User: An isoleucine on a helix of the bacterial RNA-binding protein KhpA touches three tyrosines of my starting nanobody. What else is at the interface?

Target: MEELMRLITSYIVDEPETIDIECNEEPNCQEVTLKVPEIYMGKVIGKNGRIAKAIRLIANVKTNKNSKKVYVNIVSKDG

Starting binder: EVQLVESGGGLVQPGGSLRLSCAASGFTNKYASMAWFRQAPGKEREGVSGILLYTGETYYADSVKGRFTISSDNAKNTVYLQMNSLRPEDTAVYYCARSEAYGNPLEGVGRYKYWGKGTLVTVSS

A model of the two together, with the target as the first chain:
């Protein structure tokens, strides 16, 4: 999960290394948190939330057939 | 100082309507999510409805879909819950809650850092 989120964010922001990615468990992550610098929050969410929705969809395609839904949380690194 | 203040609770007959308000003050994060939770006597607190403030995306528990509508007025820092077709089982203390995370607002009570004191809704004939 972390590698997937790192790949996705590299296409969204100029400095993807500034985004911290936390899973509640590996390899069966059920909750992923993206800690995003404030300057990138708008890009990661996207107009009308379309980028955040795409991230949520992609995160759930990678699950096993019997896996629980993966919840994506996006949090500002205060700054 | 950050604060969440609920209002609009009261006594209403079955089939009636109430509108709850949650006024938020002292918050600066526009990417936050807000939700209404409720707790009936002897029951655990449960998610009712939530909203993602930045985009306006709304979420509802199955038990209230079609009867309750959540909305926000970001200029007033206020979230509303319009409750229609009220039933005796809707009787509870309703709490406003806020999370600094953008994501599904009804997933997990523990993700909410900020809570109001609650407003009582009683649905009785």
């Amino acid at each position: 999960m972390e590698e997937l989120m790192r790949l996705i964010t590299s296409y969204i922001v100029d400095e993807p290394e500034t985004i911290d990615i936390e899973c509640n468990e590996e390899p069966n992550c059920q909750e992923v948190t993206l800690k995003v610098p404030e300057i990138y929050m708008g890009k990661v969410i996207g107009k009308n939330g379309r980028i955040a929705k795409a991230i949520r969809l992609i995160a759930n395609v990678k699950t096993n057939k019997n896996s629980k839904k993966v919840y994506v949380n996006i949090v500002s690194k205060d700054g | 100082e950050v604060q969440l203040v609920e209002s609009g609770g009261g006594l209403v007959q079955p089939g009636g309507s109430l509108r709850l308000s949650c006024a938020a003050s002292g918050f600066t994060n526009k990417y936050a999510s807000m939700a209404w939770f409720r707790q009936a006597p002897g029951k655990e607190r449960e998610g009712v409805s939530g909203i993602l403030l930045y985009t306006g995306e709304t979420y509802y528990a199955d038990s209230v879909k079609g009867r309750f509508t959540i909305s926000s007025d970001n200029a007033k820092n206020t979230v509303y819950l319009q409750m229609n077709s009220l039933r005796p089982e809707d009787t509870a203390v309703y709490y406003c809650a806020r999370s600094e995370a953008y994501g599904n607002p009804l997933e997990g009570v523990g993700r909410y850092k900020y809570w109001g004191k609650g407003t009582l809704v009683t649905v009785s004939s």

Model: The structures and binding effects here are all computed, with nothing measured. Numbering runs sequentially along each chain, without an antibody scheme. Binder Tyr31 (CDR1), Tyr54 (CDR2) and Tyr102 (CDR3) surround that isoleucine, Ile45. Binder Thr55, Glu57 and Glu107 meet target Asn48, Arg56 and Tyr71, respectively.

User: Binder Tyr31 lies against target Glu38, Met41 and Ile45. What does phenylalanine in its place do?

Model: The mutant ranks lower, so the start remains the working design. The ring keeps Met41 and Ile45 but loses Glu38, suggesting that the hydroxyl helps engage that acidic side chain.

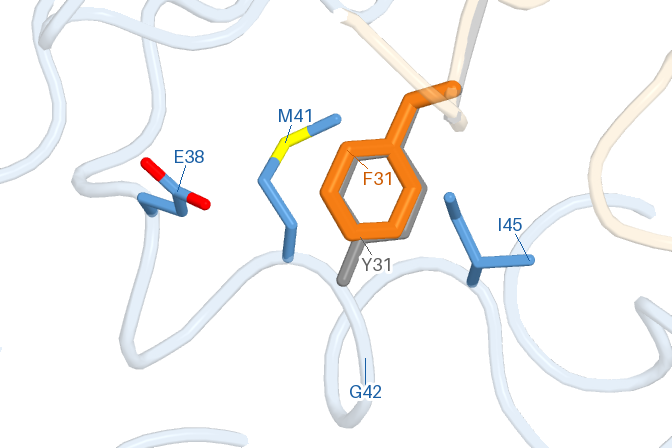
Phenylalanine (orange) in place of Tyr31 (gray), with target Glu38, Met41 and Ile45 (blue). The close-ups each come from a single predicted structure, whose polar contacts are dashed; the discussion ignores those that don't recur across predictions.

User: And lysine in place of Tyr102?

Model: The tyrosine contacts target Ile45, Ala52 and Ile74, and its backbone hydrogen-bonds to that of Ile74. Lysine brings a large predicted loss and is dropped. No reliable bound arrangement emerges, perhaps because a charge suits this nonpolar patch poorly.

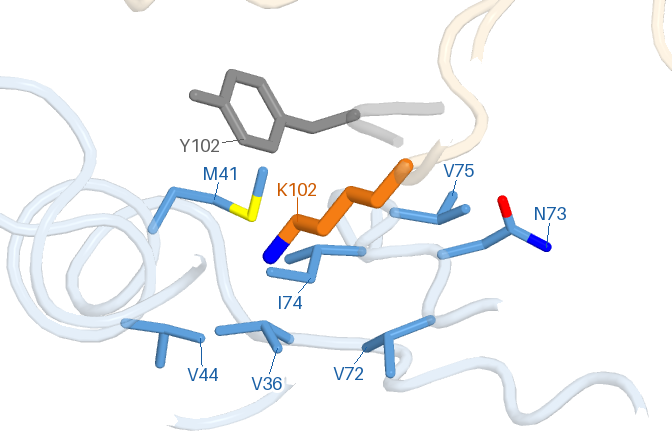
Lysine in place of Tyr102, overlaid on the earlier pose near target Met41, Val44 and Ile74.

User: What about lysine in place of Val109, in CDR3?

Model: The valine has no lasting target contact. This substitution is predicted to be beneficial and joins the working design. Lysine only grazes target Glu31, so charge attraction is a tentative explanation.

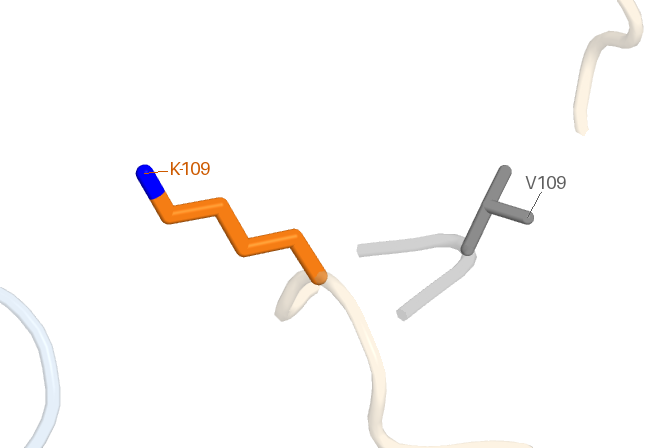
Lysine in place of Val109, with the earlier binder overlaid on the new pose and no target residue close enough to draw.

User: Glycine in place of Tyr31, which now touches target Met41 and Ile45?

Model: It ranks far lower, with no dependable placement on the target, so tyrosine stays. Removing the side chain probably uncovers those hydrophobic residues and loosens CDR1.

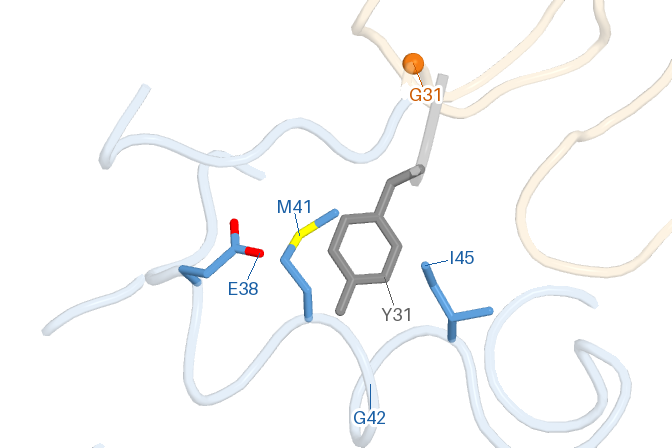
Glycine in place of Tyr31, overlaid on the earlier pose near target Glu38, Met41 and Ile45.

User: CDR3's Asn104 has no steady partner on the target. How does tyrosine in its place fare?

Model: The modelled interaction gets much stronger, and the working design takes it up. Tyr104 rests against target Arg56, Tyr71 and Val72, hydrogen-bonding to Arg56 and the Val72 backbone. The backbones of binder Tyr102 and Gly103 also gain bonds to Arg56, and binder Tyr31 regains target Glu38. A hydroxyl-tipped ring seems able to bridge helix and strand while settling the loop.

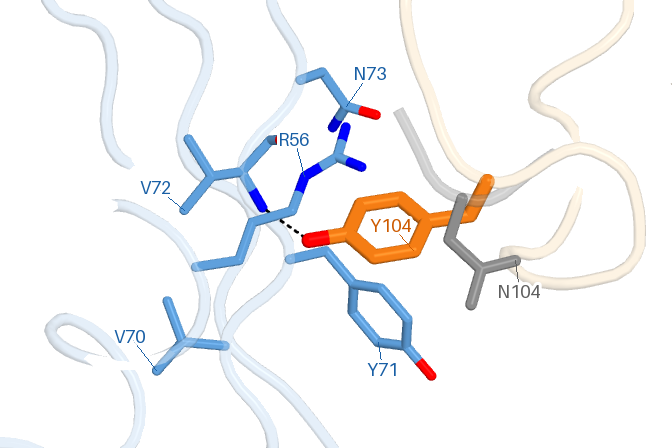
Tyrosine in place of Asn104, with target Arg56, Tyr71 and Val72.

User: Phenylalanine in place of Tyr54, which leans on target Ile45?

Model: That is predicted to be neutral, and tyrosine is retained. Phenylalanine touches target Gly42 as well as Ile45, while binder Glu107 loses a salt bridge to target Lys69. The hydroxyl here looks dispensable.

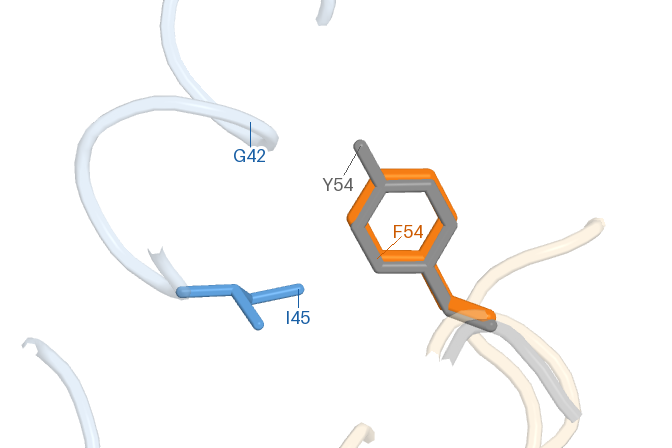
Phenylalanine in place of Tyr54, with target Gly42 and Ile45.

User: What happens with aspartate in place of Glu107, in CDR3?

Model: Besides pairing with target Lys69, the glutamate lies against target Tyr71 and hydrogen-bonds to it. Aspartate is predicted to be strongly deleterious and is set aside. It keeps the salt bridge and packing but loses the hydrogen bond. Bonds from binder Gly103 to target Arg56 and binder Tyr104 to target Val72 also vanish. Reach apparently matters even when charge is preserved.

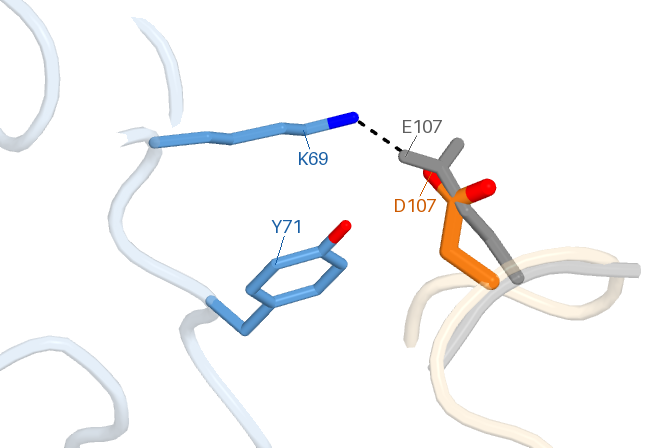
Aspartate in place of Glu107, with target Lys69 and Tyr71.

User: And phenylalanine in place of Tyr102?

Model: The tyrosine covers target Ile45, Ala52 and Ile74, with backbone bonds to Arg56 and Ile74. The mutant ranks about level, leaving the working design unchanged. All those contacts survive, though binder Glu107 loses its salt bridge. The ring and backbone probably do the work at this position.

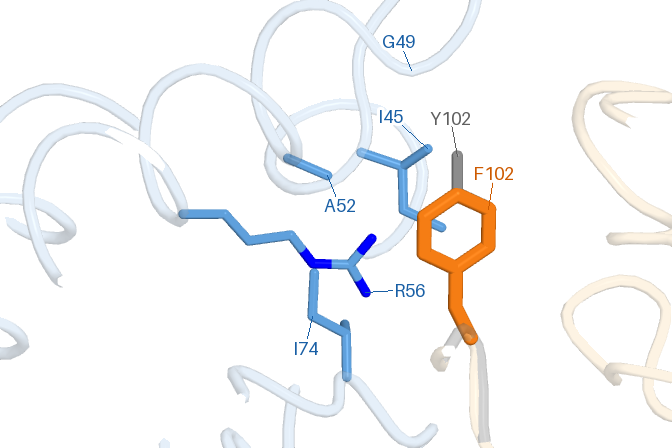
Phenylalanine in place of Tyr102, with target Ile45, Ala52, Arg56 and Ile74.

User: Isoleucine in place of Gly103, whose backbone bonds to target Arg56?

Model: The modelled interaction gets weaker, so glycine stays. Isoleucine reaches target Asn73, but binder positions 102 to 104 all lose their hydrogen bonds to Arg56, and Tyr104 leaves target Tyr71. A branched side chain may distort the loop.

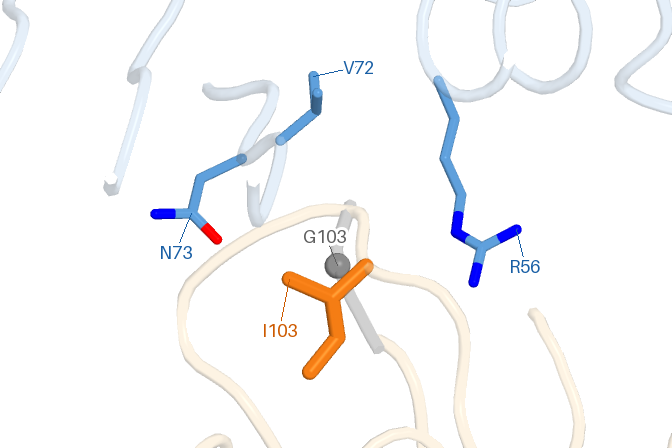
Isoleucine in place of Gly103, with target Arg56, Val72 and Asn73.

User: Proline in place of Gly110, a CDR3 residue without a stable target contact?

Model: This gives a predicted gain and is carried forward. Proline sits against target Asn73, and binder Lys109 meets target Tyr71, while binder Arg111 gives up Tyr71 and a salt bridge to target Glu31. The new packing, a stiffer loop or both could be responsible.

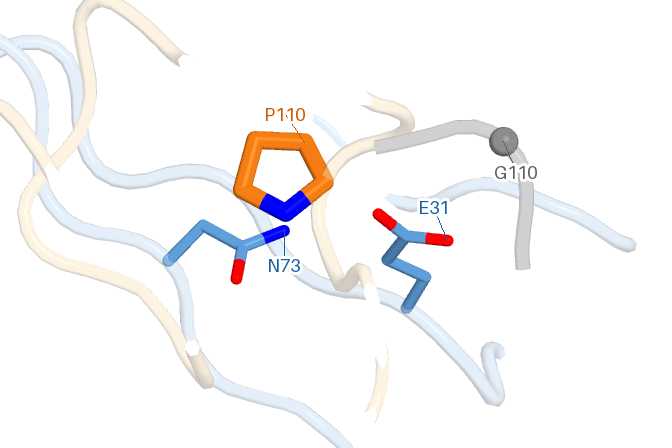
Proline in place of Gly110, with the earlier binder overlaid on the new pose near target Glu31 and Asn73.

User: How about threonine in place of Tyr31?

Model: The tyrosine now hydrogen-bonds to target Glu38 and nestles against it, Met41 and Ile45. The mutant ranks far lower and is discarded. Threonine touches only Met41, and is probably too short to span the patch.

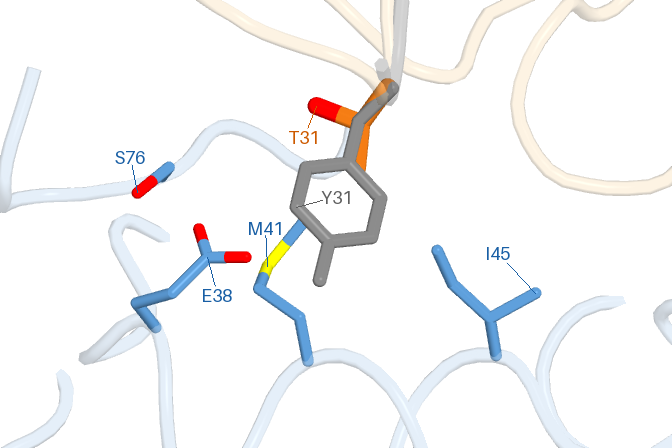
Threonine in place of Tyr31, with target Glu38, Met41 and Ile45.

User: Lysine in place of Tyr31, starting from those same contacts?

Model: The predicted loss is large, and tyrosine remains. The complex cannot be modelled with confidence. Although lysine could in principle pair with target Glu38, a flexible charged chain seems a poor replacement for the ring.

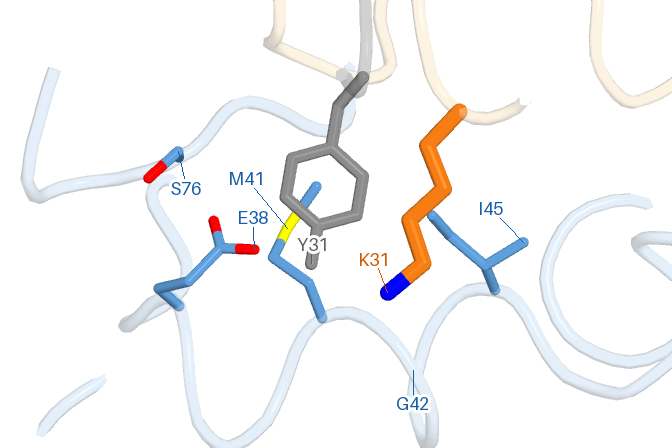
Lysine in place of Tyr31, with target Glu38, Met41 and Ile45.

User: CDR3's Ala101 just brushes target Ile74 and Val75. What does tyrosine in its place do?

Model: The modelled interaction gets much weaker, so alanine is kept. The ring meets target Thr33, Asn73 and Val75, and binder Arg111 regains its salt bridge. However, binder Tyr31 loses target Glu38, and binder Tyr102 loses its packing against target Arg56. The added bulk may shift the binder off more valuable contacts.

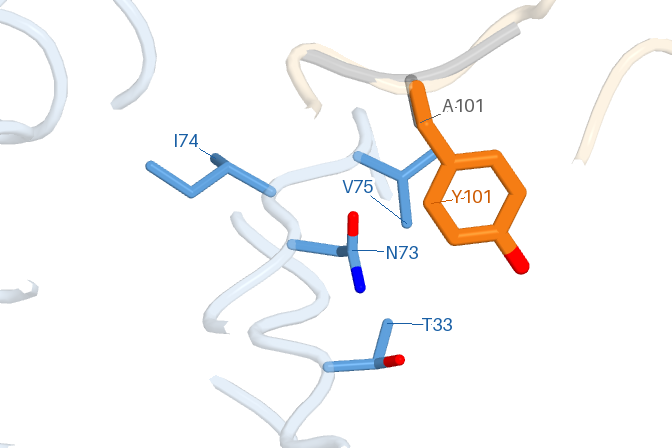
Tyrosine in place of Ala101, with target Thr33, Asn73, Ile74 and Val75.

User: Serine in place of Tyr104, which engages target Arg56, Tyr71 and Val72?

Model: Serine is predicted to be strongly deleterious and is not adopted. It holds no persistent target contact. Binder Pro105 picks up Tyr71, but Gly103 loses its bond to target Arg56 and Glu107 its salt bridge. A hydroxyl presumably needs the ring's reach to be useful here.

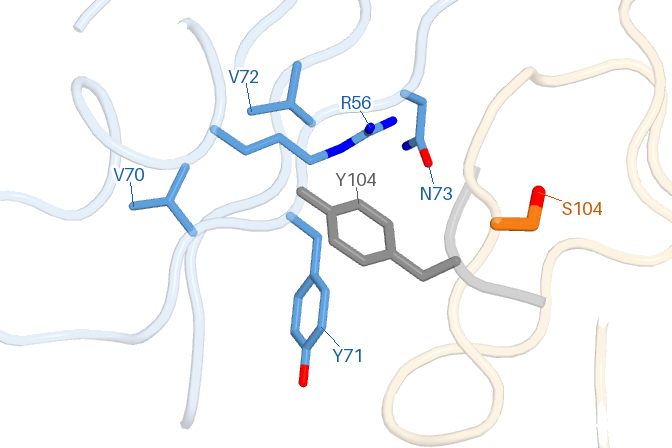
Serine in place of Tyr104, with target Arg56, Tyr71 and Val72.

User: Leucine in place of Tyr102, which lies against target Ile45, Ala52, Arg56 and Ile74?

Model: It ranks lower, so the working design stands. Leucine keeps Ile45, Ile74 and both backbone bonds but no longer packs against Ala52 or Arg56. Elsewhere, binder Tyr31 gains target Ser76 and binder Thr55 loses target Asn48. An aromatic ring likely covers this surface more fully.

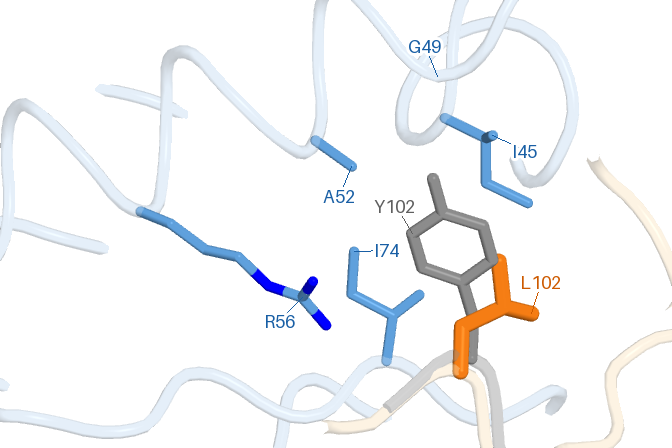
Leucine in place of Tyr102, with target Ile45, Ala52, Arg56 and Ile74.

User: What of proline in place of Tyr104, which hydrogen-bonds to target Arg56 and Val72?

Model: A large predicted loss rules it out. Proline touches only Arg56. Binder Lys109 gains bonds to target Glu26 and Glu31, but binder Tyr31 loses target Glu38, and Tyr102 its backbone bond to Arg56. Proline probably cannot reach the strand and may reshape the loop.

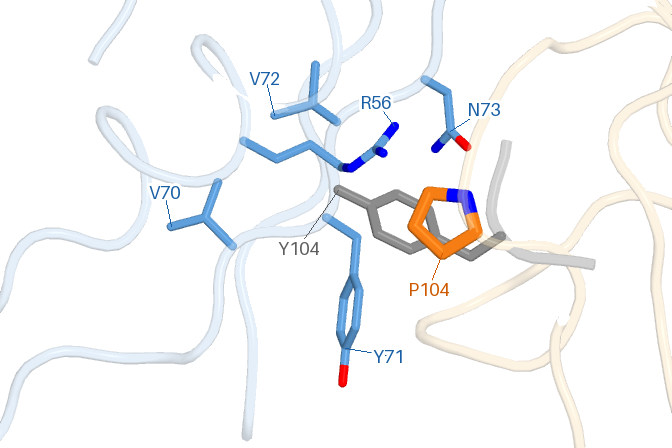
Proline in place of Tyr104, with target Arg56, Tyr71 and Val72.

User: And leucine in place of Tyr104, which spans target Arg56, Tyr71 and Val72?

Model: This mutant ranks far lower, and tyrosine stays. Leucine contacts Arg56 alone, and binder Tyr31 and Tyr102 suffer the same losses as with proline. Hydrophobic bulk seems insufficient without tyrosine's shape and hydrogen bonds.

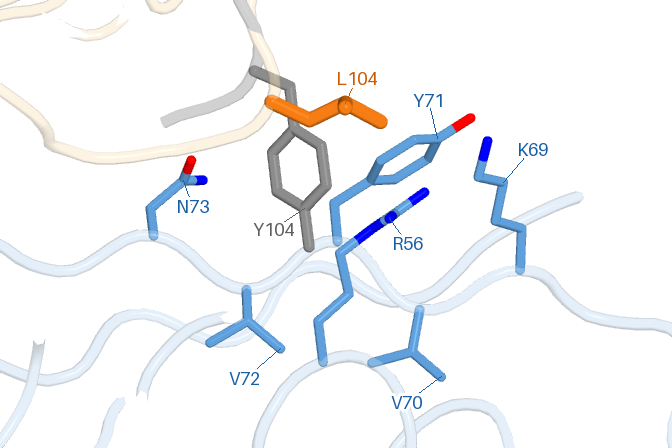
Leucine in place of Tyr104, with target Arg56, Lys69, Tyr71 and Val72.

User: Which design comes out best overall?

Model: It has tyrosine in place of Asn104, lysine in place of Val109 and proline in place of Gly110. It ranks far higher than the start, with a confidently predicted interface.

Final binder: EVQLVESGGGLVQPGGSLRLSCAASGFTNKYASMAWFRQAPGKEREGVSGILLYTGETYYADSVKGRFTISSDNAKNTVYLQMNSLRPEDTAVYYCARSEAYGYPLEGKPRYKYWGKGTLVTVSS

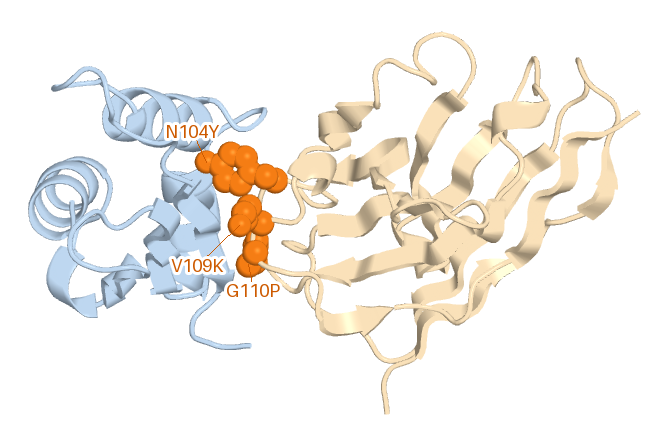
The final complex, with the target pale blue, the binder pale orange and the substituted side chains as orange spheres.

User: What does this target want from a binder?

Model: The predictions favor three aromatic anchors on the binder: Tyr31 against target Glu38, Met41 and Ile45; tyrosine or phenylalanine at 102 over target Ile45, Ala52 and Ile74; and Tyr104 linking target Arg56 to Tyr71 and Val72. Either ring serves at binder position 54.

They also favor glutamate at 107, long enough to bond with both target Lys69 and Tyr71, supported by lysine at 109 and proline at 110. They disfavor small, aliphatic or charged replacements where tried at the anchors, a shorter acid at 107, and bulk at Ala101 or Gly103, where new contacts come at the cost of existing hydrogen bonds.